Side-chain swaps in a minibinder against PaaI thioesterase

The target is hydroxyphenylacetyl-CoA thioesterase PaaI from Actinomycetes.

Target sequence: MMQRDRASAALGMVVEVDLPGEAVVSMPVRDDMTNGFEITHGGMVFALADTAFAIACNEDHRVTVASGADITFLKSTRAGAMLTARAVRRTRSGRTGIYDVTVTDETGQTVAEFRGRSVTTDRTA

Starting binder: SEEELREFTRKARKVVAKAEEFLKSGAGDPEVRKEVEELASILQRFAWVRENLPGIKISPKYMEFVRERYARLKDILEEAAQ

Here is the predicted structure of the unmutated complex.
Amino acid sequence: MMQRDRASAALGMVVEVDLPGEAVVSMPVRDDMTNGFEITHGGMVFALADTAFAIACNEDHRVTVASGADITFLKSTRAGAMLTARAVRRTRSGRTGIYDVTVTDETGQTVAEFRGRSVTTDRTA
Amino acid sequence: SEEELREFTRKARKVVAKAEEFLKSGAGDPEVRKEVEELASILQRFAWVRENLPGIKISPKYMEFVRERYARLKDILEEAAQ
């Protein structure tokens, strides 16, 4: 395997769960992750959800890549929040996978909903 | 520590390789084979995360979960080798 993604560590992400079809990743929101209104940058929320999706969709020896994703932001957060992304497999059919990621804050309120689409290739990792 | 995690990751890969040999050989009854597959999957995924997301932290609770499965898988494979 090749070294790929240093961004998740740089953003302070922590793997809480990694099971077949489920990944849970947390990330504290730092001051340098907010915009000029002290609200967490949407790109940081996306990065967290995308990381959970990447872990969840790489279920076997074959290389699986993202083919698309969308996110809906439902609640703003601020520095000091603790965000948790839970990715679960919704379905897997042939080479295509759909994974839903819910991002919550420390109170359990939903911050964002993310849907990732994956394609499993013929290559092995 | 990061050094301890790197060493554990190496141990996890070795025991997964032994589990794969066990399964390829056709040894064990169906329940043992299923348990070996499940334990090896957890360890292989742990190793994948460590290798593809370098430096990412692992929560203490999840790390304990992984260590327990490592110990269980190692025990099963050692018993099968006797």
């Amino acid at each position: 395997m090749m070294q790929r993604d240093r961004a998740s560590a740089a953003l302070g992400m922590v793997v809480e769960v990694d099971l077949p079809g489920e990944a849970v990743v947390s990330m504290p929101v730092r001051d340098d992750m907010t915009n000029g209104f002290e609200i967490t940058h949407g790109g940081m929320v996306f990065a967290l959800a995308d990381t959970a999706f990447a872990i969840a969709c790489n279920e076997d020896h074959r290389v699986t890549v993202a083919s698309g994703a969308d996110i809906t932001f439902l609640k703003s957060t601020r520095a000091g929040a603790m965000l948790t992304a839970r990715a679960v497999r919704r379905t897997r059919s042939g080479r295509t996978g759909i994974y839903d990621v819910t991002v919550t804050d420390e109170t359990g309120q939903t911050v964002a909903e993310f849907r990732g689409r994956s394609v499993t290739t013929d290559r092995t990792a | 520590s990061e050094e301890e995690l790197r060493e554990f990751t190496r141990k996890a890969r070795k025991v997964v390789a032994k589990a794969e040999e066990f399964l390829k050989s056709g040894a064990g009854d169906p329940e043992v084979r299923k348990e070996v597959e499940e334990l090896a999957s957890i360890l292989q995924r742990f190793a994948w995360v460590r290798e593809n997301l370098p430096g990412i932290k692992i929560s203490p609770k999840y790390m304990e979960f992984v260590r327990e499965r490592y110990a269980r898988l190692k025990d099963i494979l050692e018993e099968a080798a006797q």

However plausible they look, the structures and binding effects here are computed predictions, not measurements.

1. As long as p.Gly55Leu is included, the binder is predicted to underperform the starting design. The binder's loop Gly55 only grazes target Ala9, while leucine rests against it. The added contact doesn't pay off, possibly because the loop needs glycine's backbone freedom.

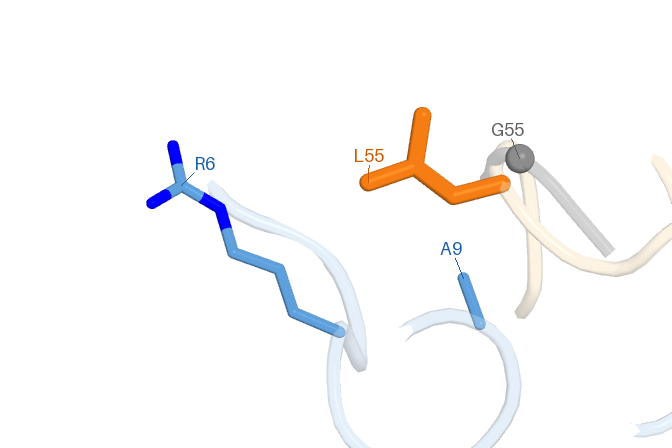
The p.Gly55Leu swap, with the old residue gray, the new one orange, and target Arg6 and Ala9 blue. Dashes in these pictures mark polar contacts in a single prediction; the text follows the consensus of the predictions, so the two can differ.

2. If I had to sum up the prediction for p.Leu53Val + p.Ile56Gln, it'd be "far worse" than the start. In the binder's loop, Leu53 normally lies against target Asp5 and Ile55, and Ile56 against target Met13 and Val15. With one shortened and the other polar, the binder can't be placed reliably. Lost hydrophobic packing is a likely cause, through either swap or both.

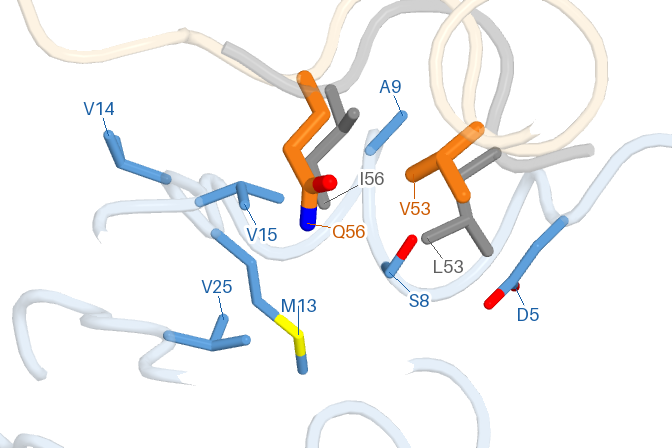
The p.Leu53Val + p.Ile56Gln swaps near target Asp5, Met13 and Val15.

3. Flagging p.Leu53Pro + p.Tyr62Leu: predicted to be much looser than the start. Proline loses target Ile55 and hardly reaches Asp5, while Leu62, in binder helix 3, keeps target Val15, Glu16 and Asp18 but drops Val17. Binder Lys57 also loses a backbone hydrogen bond to target Met13, perhaps because proline reshapes the loop.

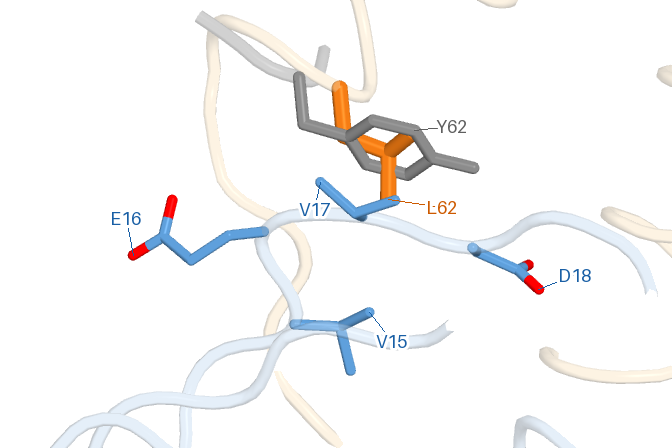
The p.Tyr62Leu swap beside target Val15, Glu16, Val17 and Asp18.

4. With p.Val32Leu + p.Tyr62Leu included, the binder is expected to outbind the start. Position 32, in helix 2, has no lasting target contact before or after. Leu62 again gives up target Val17, and binder Arg45 gains target Pro20, as it also does in design 3. Neither swap can be credited alone, though the comparison casts suspicion on the earlier proline. Both carry forward in the best design so far.

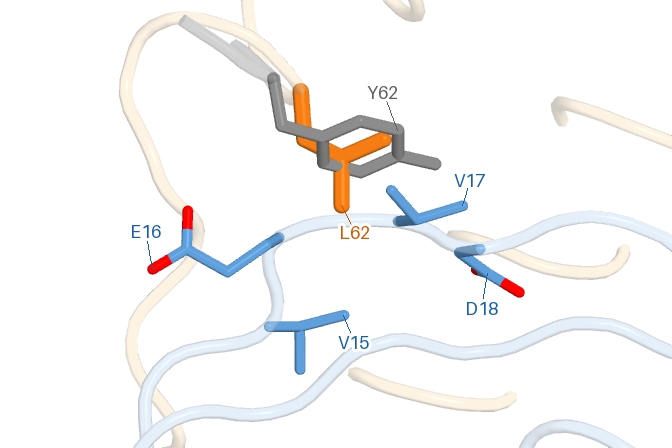
The p.Tyr62Leu swap alongside target residues Val15 through Asp18.

5. In a word, the forecast for p.Lys18Leu is "neutral". Neither lysine nor leucine at this helix 1 position engages the target steadily, which probably explains why removing the charge matters so little. The binder keeps Lys18.

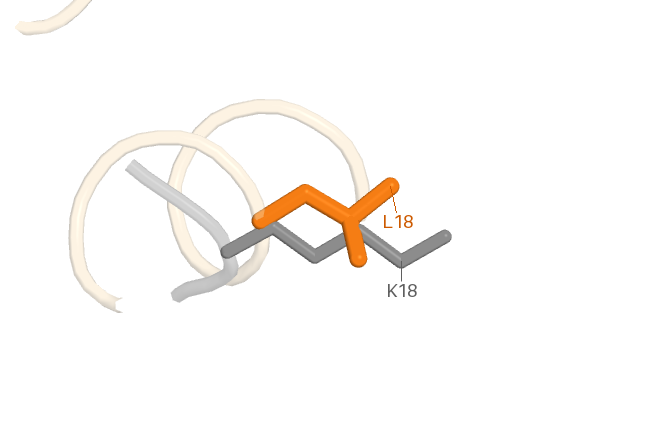
The p.Lys18Leu swap, with no target residue near enough to draw.

6. Flagging p.Arg45Glu + p.Pro54Gly: computed to be far looser than the best design so far. From binder helix 2, Arg45 forms a salt bridge with target Asp18 and hydrogen bonds to the target backbone at Leu19, Ile55 and Asn58. The binder's loop Pro54 leans on target Arg4. After the swaps, no dependable bound arrangement emerges. Glutamate would plausibly repel Asp18 and cannot donate those bonds, while glycine may slacken the loop.

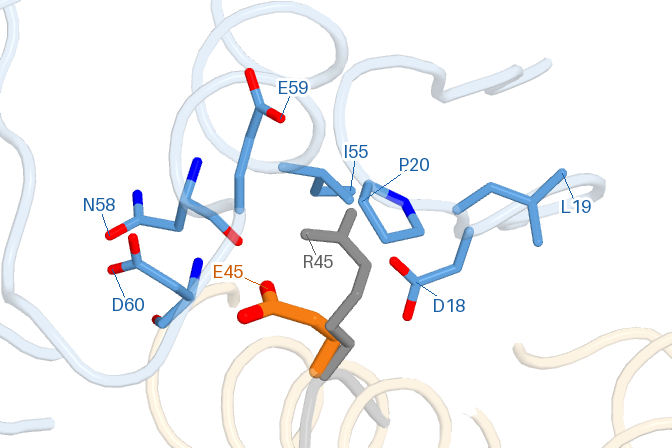
The p.Arg45Glu variant laid onto the earlier pose, near target Asp18, Leu19, Ile55 and Asn58.

7. As long as it carries p.Phe46Thr, the binder is predicted to trail the best design so far. Both side chains at this helix 2 position merely brush target Asp18. Elsewhere, binder Ile58 loses its packing against target Val15, and binder Ser59 loses its side-chain hydrogen bond to that valine's backbone. My inference is that the aromatic ring props up the binding loop.

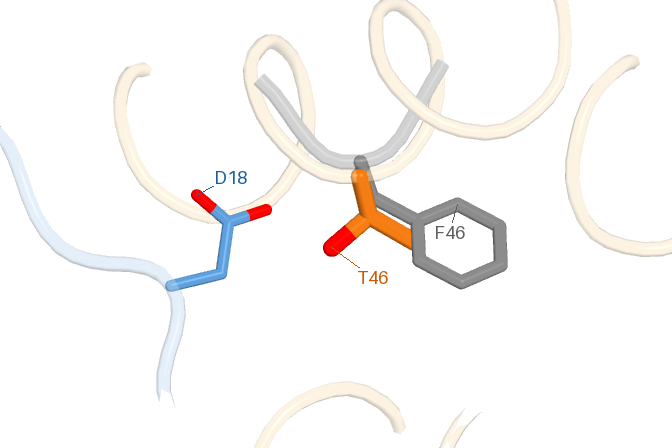
The p.Phe46Thr swap next to target Asp18.

8. My one-word summary of the prediction for p.Ile58Thr + p.Phe65Leu is "worse". The binder's loop Ile58 sits against target Val15, whereas the smaller, polar threonine only skims Val14 and Val15. In helix 3, Leu65 lacks phenylalanine's contact with target Leu19. Binder Ser59's side-chain bond to Val15 goes too, and either swap could contribute to the decline.

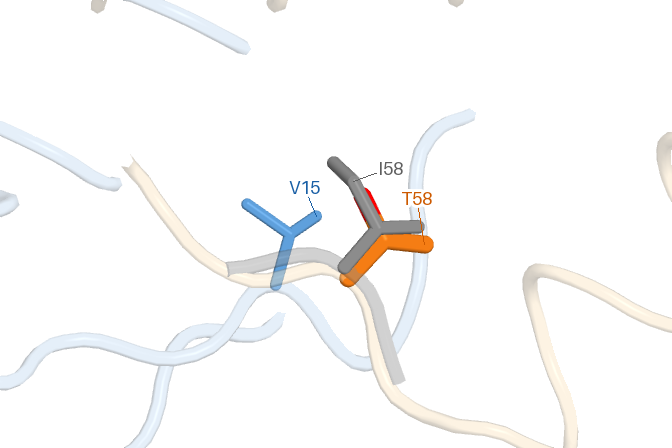
The p.Ile58Thr swap beside target Val15.

9. Flagging p.Ile58Trp: modelled as much looser than the best design so far. Tryptophan lies against target Asp18 instead of Val15, and binder Ser59 again loses its side-chain bond to Val15. Binder Leu62 picks up target Val17 without making up the difference. The bulky ring apparently can't fit where isoleucine does, so being hydrophobic doesn't seem to be enough.

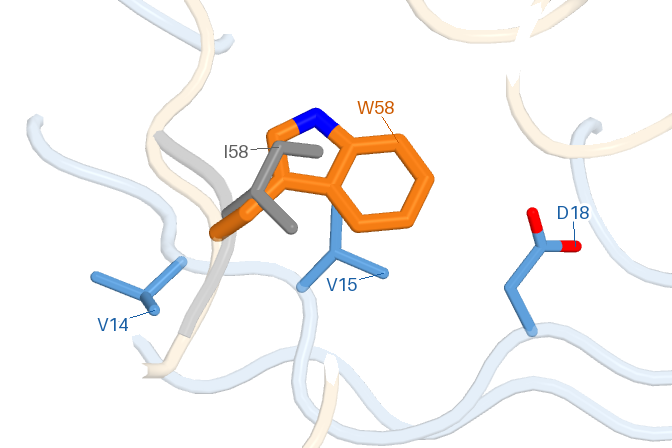
The p.Ile58Trp swap with target Val14, Val15 and Asp18.

10. With p.Ser41Arg in place, the binder is expected to track the best design so far closely. In helix 2, serine just grazes target Pro20 and Glu59, while arginine settles against Pro20. However, binder Arg45 loses its packing with target Asp18 and Leu19, plus its hydrogen bond to the Leu19 backbone. Gain and loss may cancel, and the swap isn't kept.

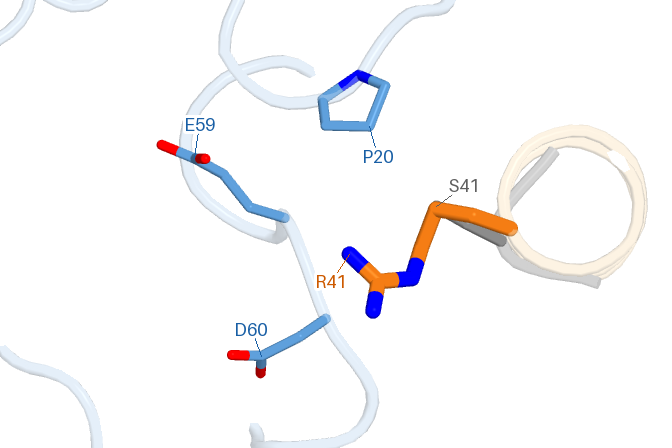
The p.Ser41Arg swap near target Pro20, Glu59 and Asp60.

11. If I had to give the computed effect of p.Lys57Glu one word, it'd be "neutral". Either residue at this loop position rests on target Val14 and makes a backbone-to-backbone hydrogen bond with target Val15. That bond needs no particular charge, which probably explains why the reversal is tolerated. Lysine stays.

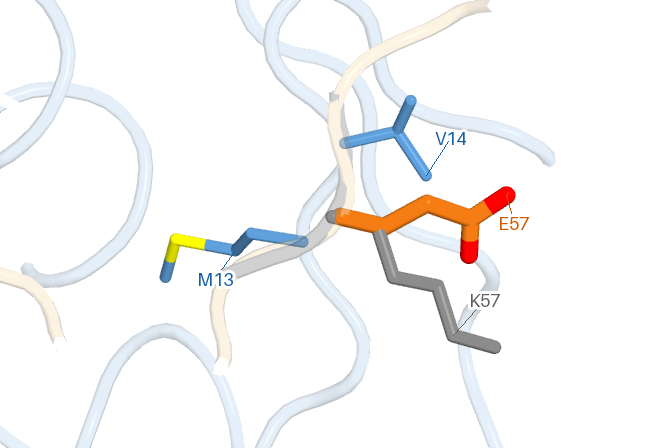
The p.Lys57Glu swap beside target Met13 and Val14.

12. Flagging p.Arg45Thr + p.Ile56Glu: predicted to bind far more loosely than the best design so far. No trustworthy bound structure results, so the explanation rests on the old contacts. Threonine is presumably too short to replace arginine's hydrogen bonds, and it has no charge to pair with target Asp18. Glutamate puts a charge where isoleucine meets target Ser8 and the hydrophobic Met13 and Val15. Either could be responsible.

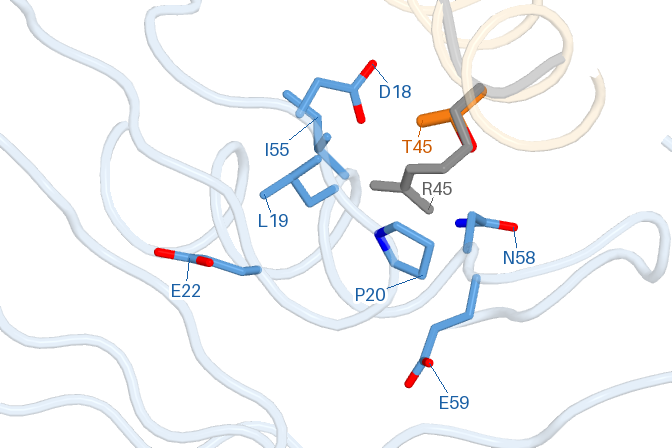
The p.Arg45Thr variant laid onto the earlier pose, near target Asp18, Leu19, Ile55 and Asn58.

13. With p.Phe46Tyr included, predicted binding stays level with the best design so far. Tyrosine, like phenylalanine, makes only glancing contact with target Asp18. Set beside threonine in design 7, this supports the idea that the ring matters structurally and an added hydroxyl changes little. Phenylalanine remains.

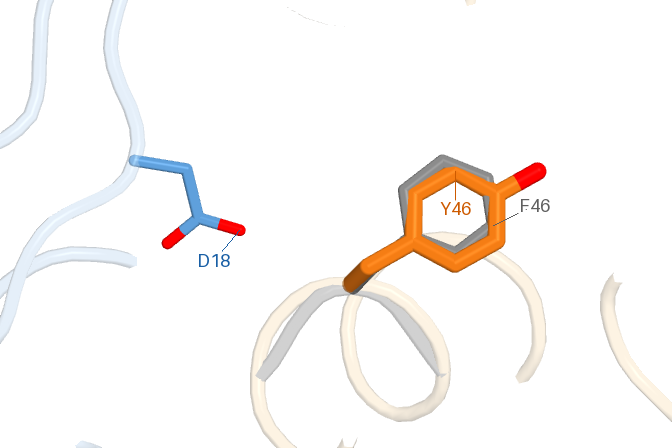
The p.Phe46Tyr swap next to target Asp18.

14. Summed up in a word, p.Ile58Leu + p.Leu62Asn is modelled as "worse". Leu58 only brushes target Val14 and Val15. Asn62 hydrogen bonds to the target's Val15 backbone and still touches Glu16, but gives up packing with Val15 and Asp18. Binder Lys57 loses target Val14, and binder Ser59 loses its side-chain bond to Val15. The new polar bond seems a poor trade for snug packing, though the swaps can't be separated.

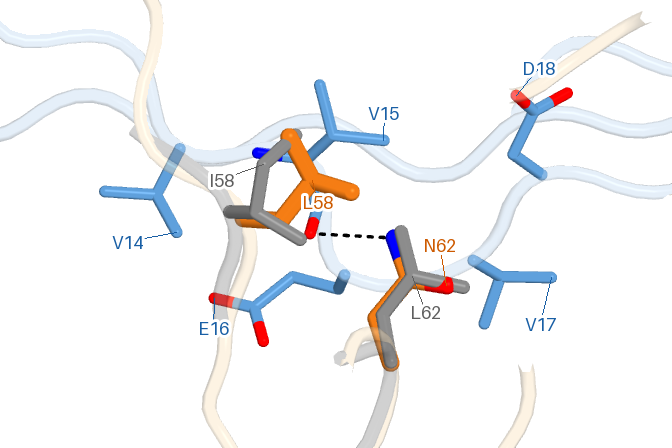
The p.Ile58Leu + p.Leu62Asn swaps along target Val14 through Asp18.

15. Flagging p.Phe65Ile: predicted to be practically indistinguishable from the best design so far. Isoleucine gives up the helix 3 contact with target Leu19, so that contact looks dispensable. This hints that Thr58 is the larger problem in design 8. The binder keeps Phe65.

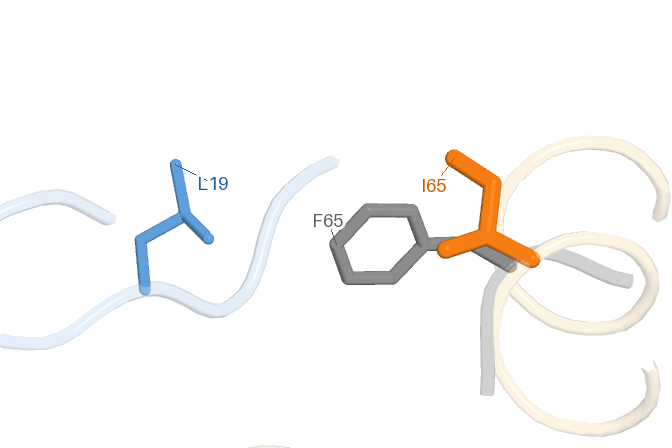
The p.Phe65Ile swap near target Leu19.

16. As long as p.Ser41Glu is included, the binder is predicted to outbind the best design so far. Glutamate rests against target Pro20, which serine hardly reaches. Arginine does that too in design 10, but here binder Arg45 keeps all its contacts. One helical turn away, a negative charge may steady Arg45 where a positive one disturbs it. This swap is kept.

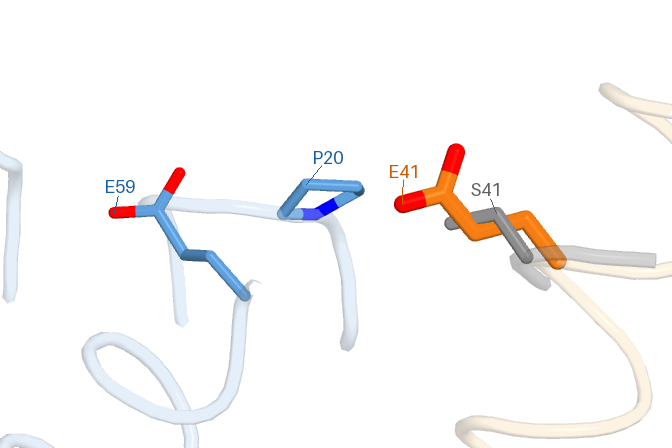
The p.Ser41Glu swap beside target Pro20 and Glu59.

The best design overall is p.Val32Leu + p.Ser41Glu + p.Tyr62Leu, predicted to be far better than the start, with a confidently modelled interface.

Final binder: SEEELREFTRKARKVVAKAEEFLKSGAGDPELRKEVEELAEILQRFAWVRENLPGIKISPKLMEFVRERYARLKDILEEAAQ

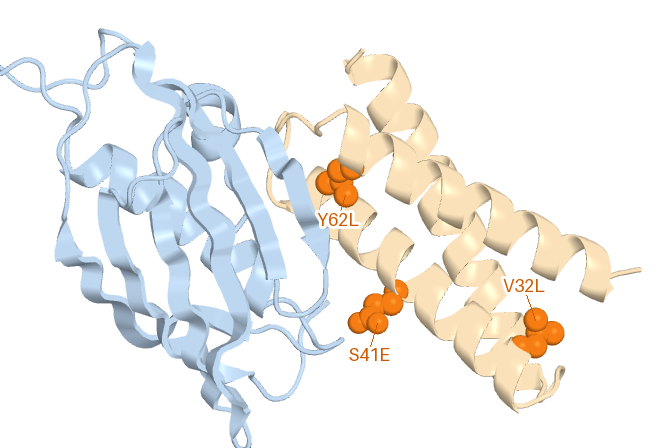
The final complex, with the target pale blue, the binder pale orange, and the changed Leu32, Glu41 and Leu62 side chains as orange spheres.

On binder helix 2, the predictions favor arginine at 45, reaching target Asp18 and the nearby backbone, with glutamate at 41 against target Pro20 and an aromatic ring at 46. Binder Trp48 and Val49, both untested, join Leu53 in covering target Ile55.

Along the target strand around Val15, they favor hydrophobic packing from binder Ile56, Ile58 and Leu62, plus hydrogen bonds from the binder's backbone at 57 and from Ser59. Binder positions 18, 57 and 65 tolerate the swaps tried.

The predictions argue against leucine at binder position 55, threonine at 46 and tryptophan at 58. Replacing Arg45 or Leu53, or making 56, 58 or 62 more polar than these aliphatic residues, also looks risky, though that evidence comes from paired swaps.